# Shaping a minibinder for a Thermodesulfovibrio DUF1018 protein

The starting design was a 63-residue, three-helix minibinder that laid its second and third helices against a mostly helical patch of a DUF1018 domain-containing protein from Thermodesulfovibrio. All structures and binding outcomes here were computed, not measured.

Target sequence: MQNKGITKRQIKLIHTLKNRLGWDDLQYRMFLMENSPNFASSCLDLGEEVAESIIIKMRAEAVKKGLWQDYAKIKKYEALDGRERMATGAQLRKIEAMWKEICTVKDEKGRAKILRAMLWKKFKVSDLRFLEDYQVKKVIKMLEAMKQRSKNATNTLQAVR

Starting binder: NDEDEEIVRRARRRALRLALRQGLSEADFERVISAFGFDDDDGDDGAFLRFYAYQKLYYLLLQ

Computed backbone of the complex, before any changes:
Amino acid sequence: MQNKGITKRQIKLIHTLKNRLGWDDLQYRMFLMENSPNFASSCLDLGEEVAESIIIKMRAEAVKKGLWQDYAKIKKYEALDGRERMATGAQLRKIEAMWKEICTVKDEKGRAKILRAMLWKKFKVSDLRFLEDYQVKKVIKMLEAMKQRSKNATNTLQAVR
Amino acid sequence: NDEDEEIVRRARRRALRLALRQGLSEADFERVISAFGFDDDDGDDGAFLRFYAYQKLYYLLLQ
Repeated sequence: MQNKGITKRQIKLIHTLKNRLGWDDLQYRMFLMENSPNFASSCLDLGEEVAESIIIKMRAEAVKKGLWQDYAKIKKYEALDGRERMATGAQLRKIEAMWKEICTVKDEKGRAKILRAMLWKKFKVSDLRFLEDYQVKKVIKMLEAMKQRSKNATNTLQAVR
Repeated sequence: NDEDEEIVRRARRRALRLALRQGLSEADFERVISAFGFDDDDGDDGAFLRFYAYQKLYYLLLQ
């Protein structure tokens, strides 16, 4: 047969998933047997395509139980990754999360409006998505300072009450 | 600029009124505002940061 057996990457990933799922040896072997056409009780007896199918199934179960991060999920701003000298999707998500934490306005539209006004005033940038990488670093630094100083002020308010 | 400073003054007045209604002195109000540490900020951000401090304190007082 020309198509190859399980790869080292696949072996490692199956054993990682087994451990994350907390499966004992019997549960693991039964799962392999139920999900392989050759009734394999060892991952070493799997073909590469079958092994990948088993990995997909084990990953789905682990994600369902909150034991594994689903890297295939689409994240906000992900489509903006790869722009030269521009903010990455991860940087923009971080800024939104930090702003949500420190901003007092509860609705998302109001929070976004205030943030856009700040960005326009500081950088002449009309929206978060137009930030360049160096501007993102300045924004994150400013938000970190605002968060820390808000804690100091809250503590002072409690002390004077 | 003058428009920014007027926005800051209005935010201060609103927050101070609420603080006084709740029994804080003006001195205590200023102590809390000073704890934000934005007093020395001069640049384009200065008015925004002072506005943020008054706005934040206003909502902390509403709790």

On the binder's second helix, V32, A35 and F36 covered the target from S150 to L157. On the third, F48, L49 and Y52 gathered around target M146, with F48 also reaching W99 and M118. The first helix added a salt bridge from D4 to target K121 and a hydrogen bond from Q22 to target R161. Throughout, residues numbered 99 or higher are the target's, and the template is the best design so far.

Design 1. Binding after L60->Y was predicted to be far weaker. Near the end of the third helix, the leucine had rested against target T154 and L157. With tyrosine, the binder could not be placed reliably, so perhaps a large, rigid ring did not fit there.

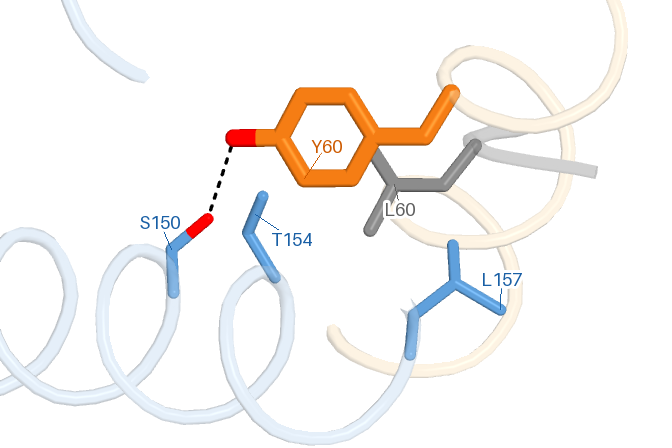
L60->Y beside target S150, T154 and L157, with the old side chain in gray, the new one in orange and target residues in blue. These views use one predicted model apiece and draw its polar contacts as dashes; some don't hold up in repeat predictions, and the text doesn't count them.

Design 2. The changes D28->W, F48->M, K56->S and L60->F seemed to hurt predicted binding badly. D28 had touched target V160, K56 had touched T104, and F48 had sat among W99, M118 and M146. No trustworthy pose emerged. Another ring at position 60 was one suspect, but any of the four could have contributed.

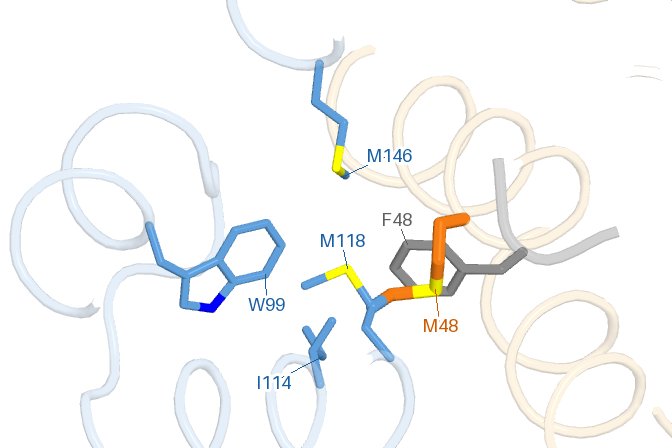
F48->M with target W99, I114, M118 and M146.

Design 3. The variant with D4->E, Y52->W, Q55->N and Y59->E was predicted to bind more tightly than the template, and replaced it. W52 kept the tyrosine's hydrogen bond to the target's I102 backbone and its contact with M146, while the broader ring added packing against I102 and S150. N55 settled onto T104, which glutamine had only grazed. E59 stayed against T104 and formed a salt bridge with K106, and E4 preserved the one with K121. These gains apparently outweighed losses elsewhere, including binder G37's backbone hydrogen bond to R149, though no single change could take the credit.

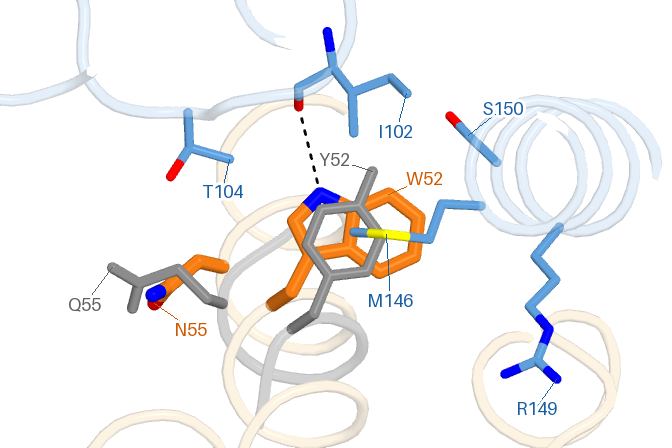
Y52->W and Q55->N with target I102, T104, M146, R149 and S150.

Design 4. The binder was modified through D42->Q, and its predicted affinity held about steady. The neutral glutamine gave up the loop aspartate's salt bridge to target R149 and found no lasting partner, suggesting that this bridge was worth little. The template kept D42.

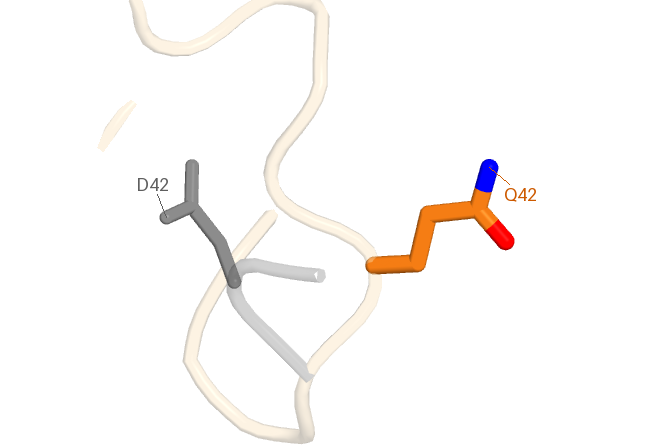
D42->Q, with the old binder laid onto the new pose and no target residue near enough to draw.

Design 5. The form with A35->G and E59->Q was expected to grip the target less tightly. A35 had pressed against target T156, whereas glycine only skimmed that surface. Q59 traded the K106 salt bridge for a hydrogen bond to the T104 backbone. Glycine removes a methyl group and tends to loosen helices, a plausible cost, but this design could not separate the two changes.

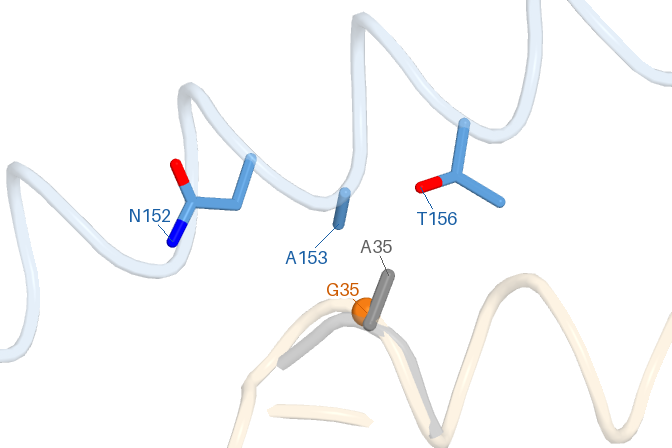
A35->G with target N152, A153 and T156.

Design 6. Computed binding after W52->R was far weaker. The tryptophan had combined a hydrogen bond to target I102 with packing against I102, M146 and S150, and arginine left no dependable pose. It can donate hydrogen bonds too, but its charged, flexible chain probably made a poor substitute for a flat ring among these largely nonpolar neighbours.

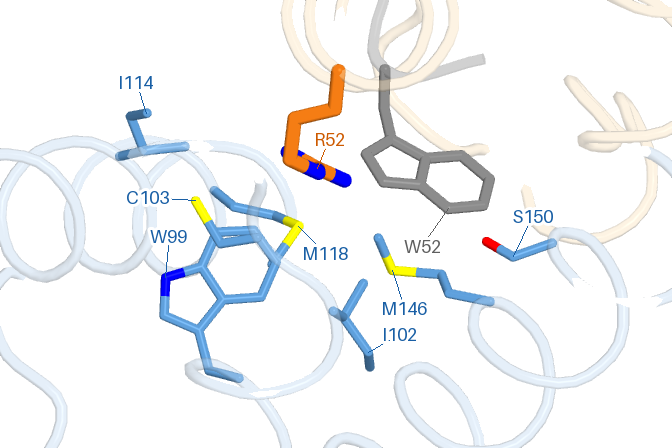
W52->R amid target residues including W99, I102, M118, M146 and S150.

Design 7. The G37->P change seemed to do great harm to predicted binding. This loop glycine had only brushed target R149, yet with proline the binder's placement became uncertain. Lost contact hardly explained that. More likely, the turn after the second helix needed a backbone shape that proline could not adopt.

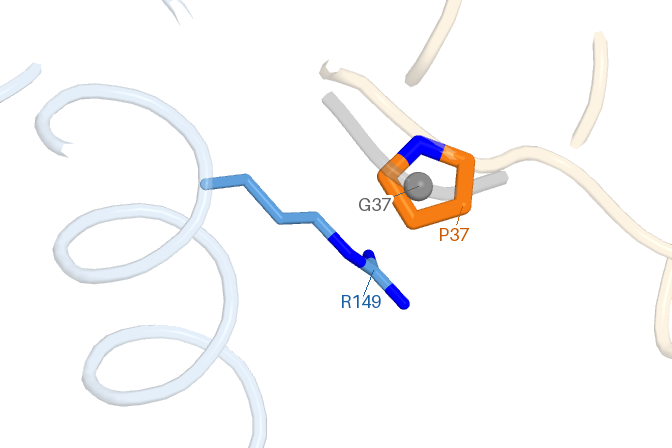
G37->P beside target R149.

Design 8. The variant with L24->I, F38->I, D40->E and W52->Y was modelled as binding far less tightly than the template. In the loops, I24 lost the leucine's contact with target V160, I38 eased away from R149, and position 40 remained without a steady partner. Y52 hydrogen-bonded to I102 and S150 and still touched M146, but lacked the tryptophan's wider packing. Thinner packing may have been responsible, though the blame could not be assigned to one position.

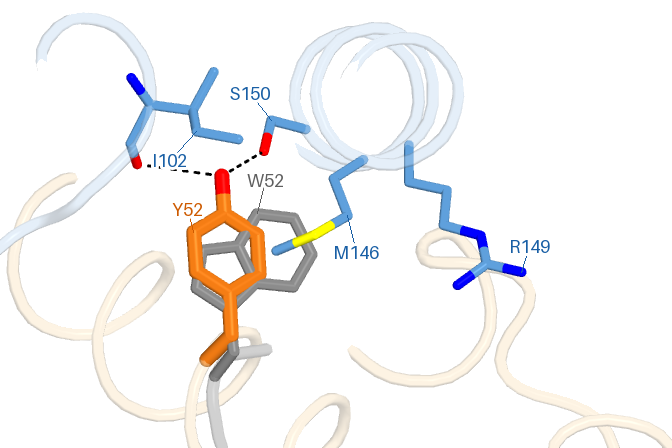
W52->Y with target I102, M146, R149 and S150.

Design 9. With L57->M, the binder's computed affinity stayed roughly level. Leucine and methionine both made only glancing contact with target L157, so this third-helix position seemed to accept either nonpolar chain. The change was not kept.

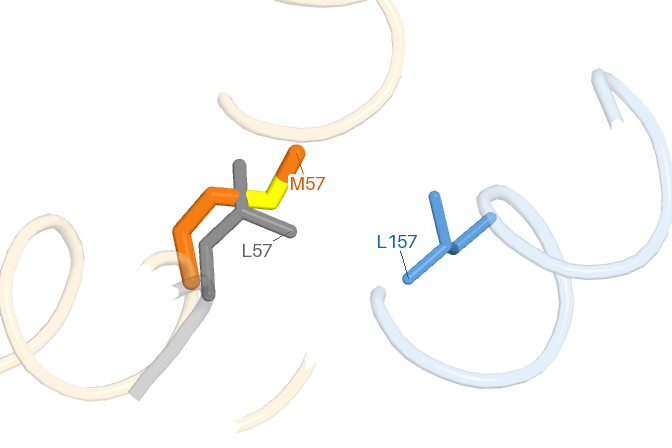
L57->M beside target L157.

Design 10. The form carrying A35->G, F38->Y, D44->F and E59->Y had a weaker predicted grip. In the loop, F44 exchanged a backbone hydrogen bond to target K121 for packing against M118, M142 and M146. Meanwhile G35 lost T156, Y38 lost R149, and Y59 gave up the K106 salt bridge. A ring among methionines is usually good chemistry, but any benefit was hidden in this combination.

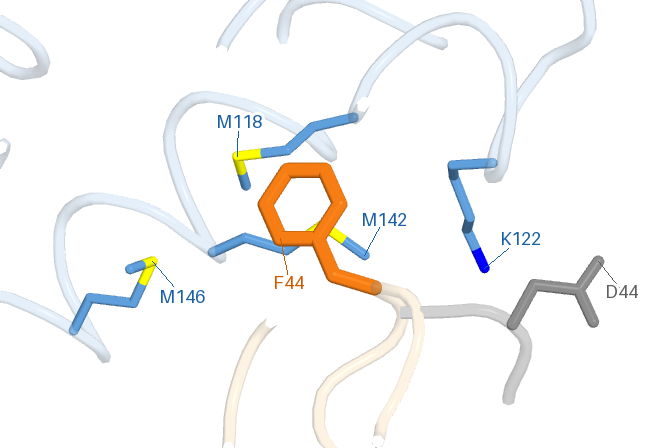
D44->F with target M118, K122, M142 and M146, the old binder laid onto the new pose.

Design 11. Predicted binding after D28->N was about the same, and the template stood. Both side chains leaned from the second helix onto target V160. They are similar in size, and a valine offers nothing to a charge, which probably made the swap harmless.

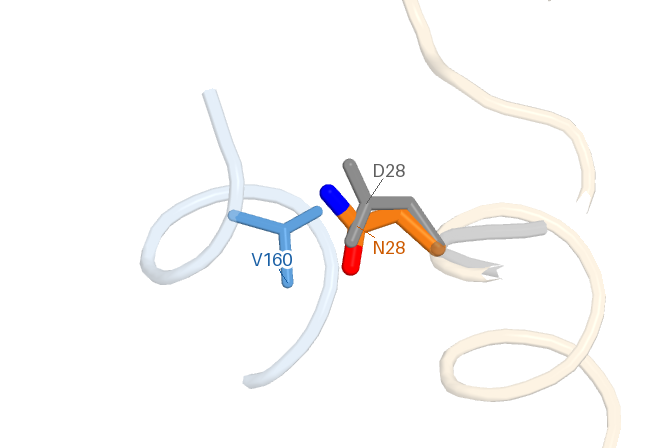
D28->N beside target V160.

Design 12. The F38->I change seemed to help predicted binding, and it entered the template. Phenylalanine had lain against target R149, while isoleucine scarcely reached it, so the contacts did not explain the gain. The smaller, branched chain may have suited the loop's shape. This also suggested that design 8 had suffered from its other changes.

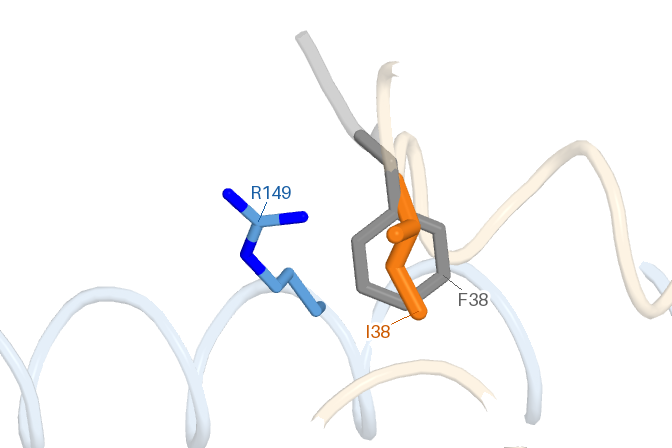
F38->I beside target R149.

Design 13. The variant with A35->H and I38->T was predicted to bind less tightly than the template. Histidine extended the alanine's packing to target N152 and A153 and hydrogen-bonded to T156, while threonine, like isoleucine, just grazed R149. However, binder F48 lost contact with M146, and W52 with R149. The bulkier histidine or the more polar loop may have nudged those rings out of place.

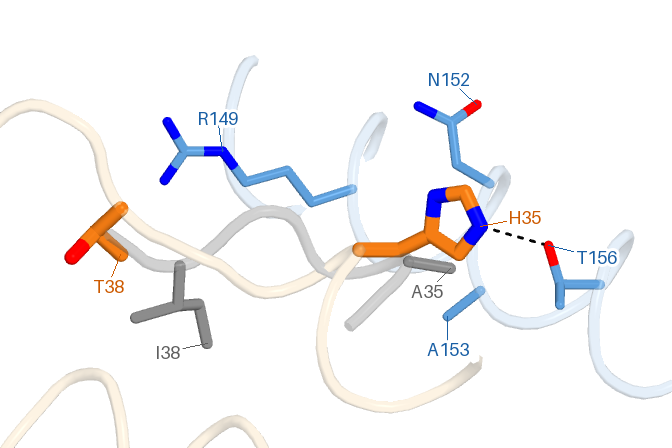
A35->H and I38->T with target R149, N152, A153 and T156.

Design 14. The binder was altered through E59->Q, and its expected affinity hardly moved, so E59 stayed. Glutamine lost the salt bridge to target K106 and only lightly met T104. That bridge therefore looked dispensable, which pointed to A35->G as the likelier problem in design 5, although the template had since changed.

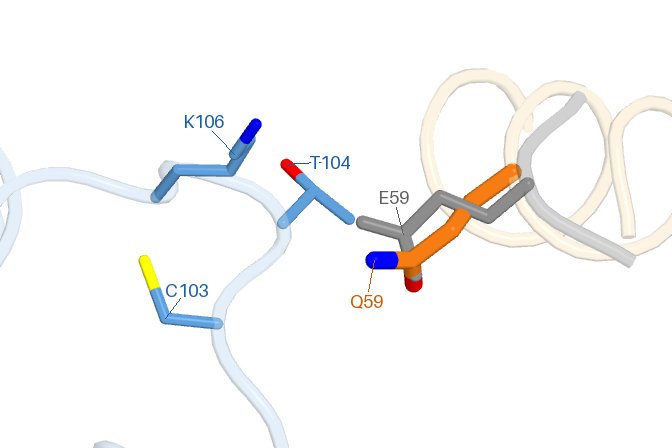
E59->Q with target C103, T104 and K106.

Design 15. The form with I7->A and G46->L was predicted to grip the target more tightly, and became the template. Neither position made steady contact with the target before or after, but binder F48 gained contact with M142. The effect was presumably indirect: leucine may have steadied the third helix better than glycine, or alanine may have let the first helix settle differently.

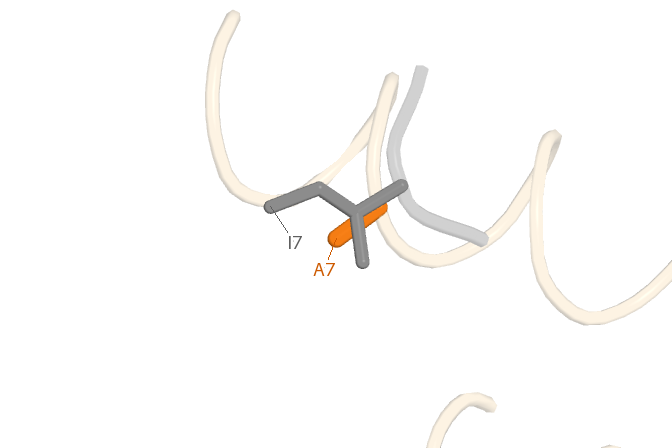
I7->A, with no target residue near enough to draw.

Design 16. Modelled binding after D28->V, V32->S, D42->Y and W52->H was far weaker. V32 had nestled among target A153, T156 and L157, and W52 had spanned I102, M146, R149 and S150. No reliable pose remained. Since positions 28 and 42 had tolerated other substitutions, the smaller, more polar residues at 32 and 52 were the stronger suspects.

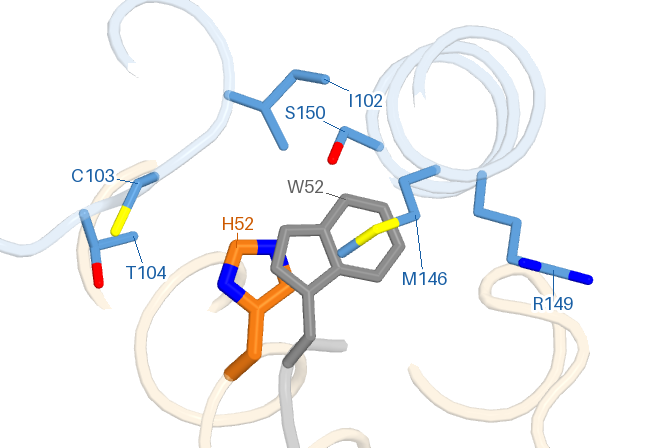
W52->H with target I102, C103, T104, M146, R149 and S150.

Design 17. The changes L20->R and A47->P seemed to do little to predicted binding, and were not kept. Neither position held a lasting target contact in either form. Proline often disrupts helices, but position 47 lay near the start of the third helix, where it was probably easier to accommodate.

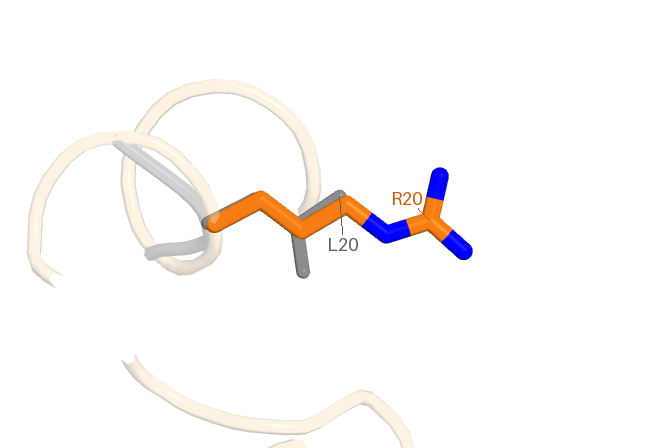
L20->R, with no target residue near enough to draw.

The best overall was design 15, which carried D4->E, I7->A, F38->I, G46->L, Y52->W, Q55->N and Y59->E. It was predicted to bind far better than the starting design, with a confidently modelled interface.

Final binder: NDEEEEAVRRARRRALRLALRQGLSEADFERVISAFGIDDDDGDDLAFLRFWAYNKLYELLLQ

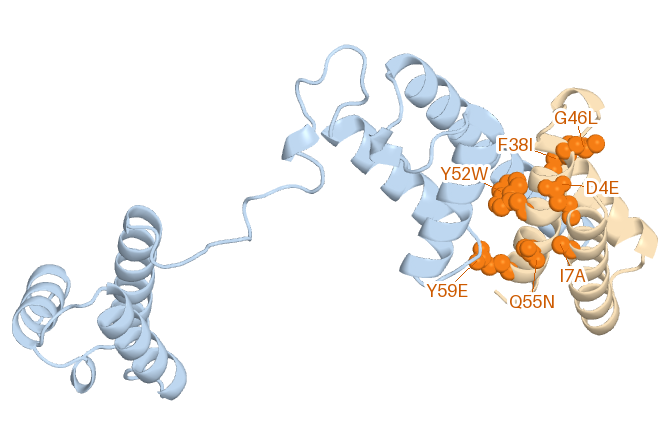
The final complex, with the target in pale blue, the binder in pale orange and side chains that differ from the start as orange spheres.

For this target, the predictions favored an aromatic centre on the binder's third helix. F48 sat against target W99, M118, M142 and M146, supported by L49, while W52 combined broad packing with a hydrogen bond to the I102 backbone. Every design that replaced the tryptophan fared far worse, though only arginine was tested alone. Along target R149 to L157, the favored binder offered nonpolar side chains: compact V32 and A35, aromatic F36, and leucines at 60 and 61. Behind those contacts, it had glycine at 37, isoleucine at 38, and A7 together with L46.

Acidic binder residues at 4, 42, 45 and 59 met target K121, R149, K122 and K106 respectively, but the bridges from 42 and 59 could each be removed at little predicted cost. The predictions argued against arginine at 52, proline at 37 and tyrosine at 60 and, less certainly because other changes came along, against glycine or histidine at 35, serine at 32 and phenylalanine at 60. Overall, they favored preserving the fit of the nonpolar centre over simply adding contacts around it.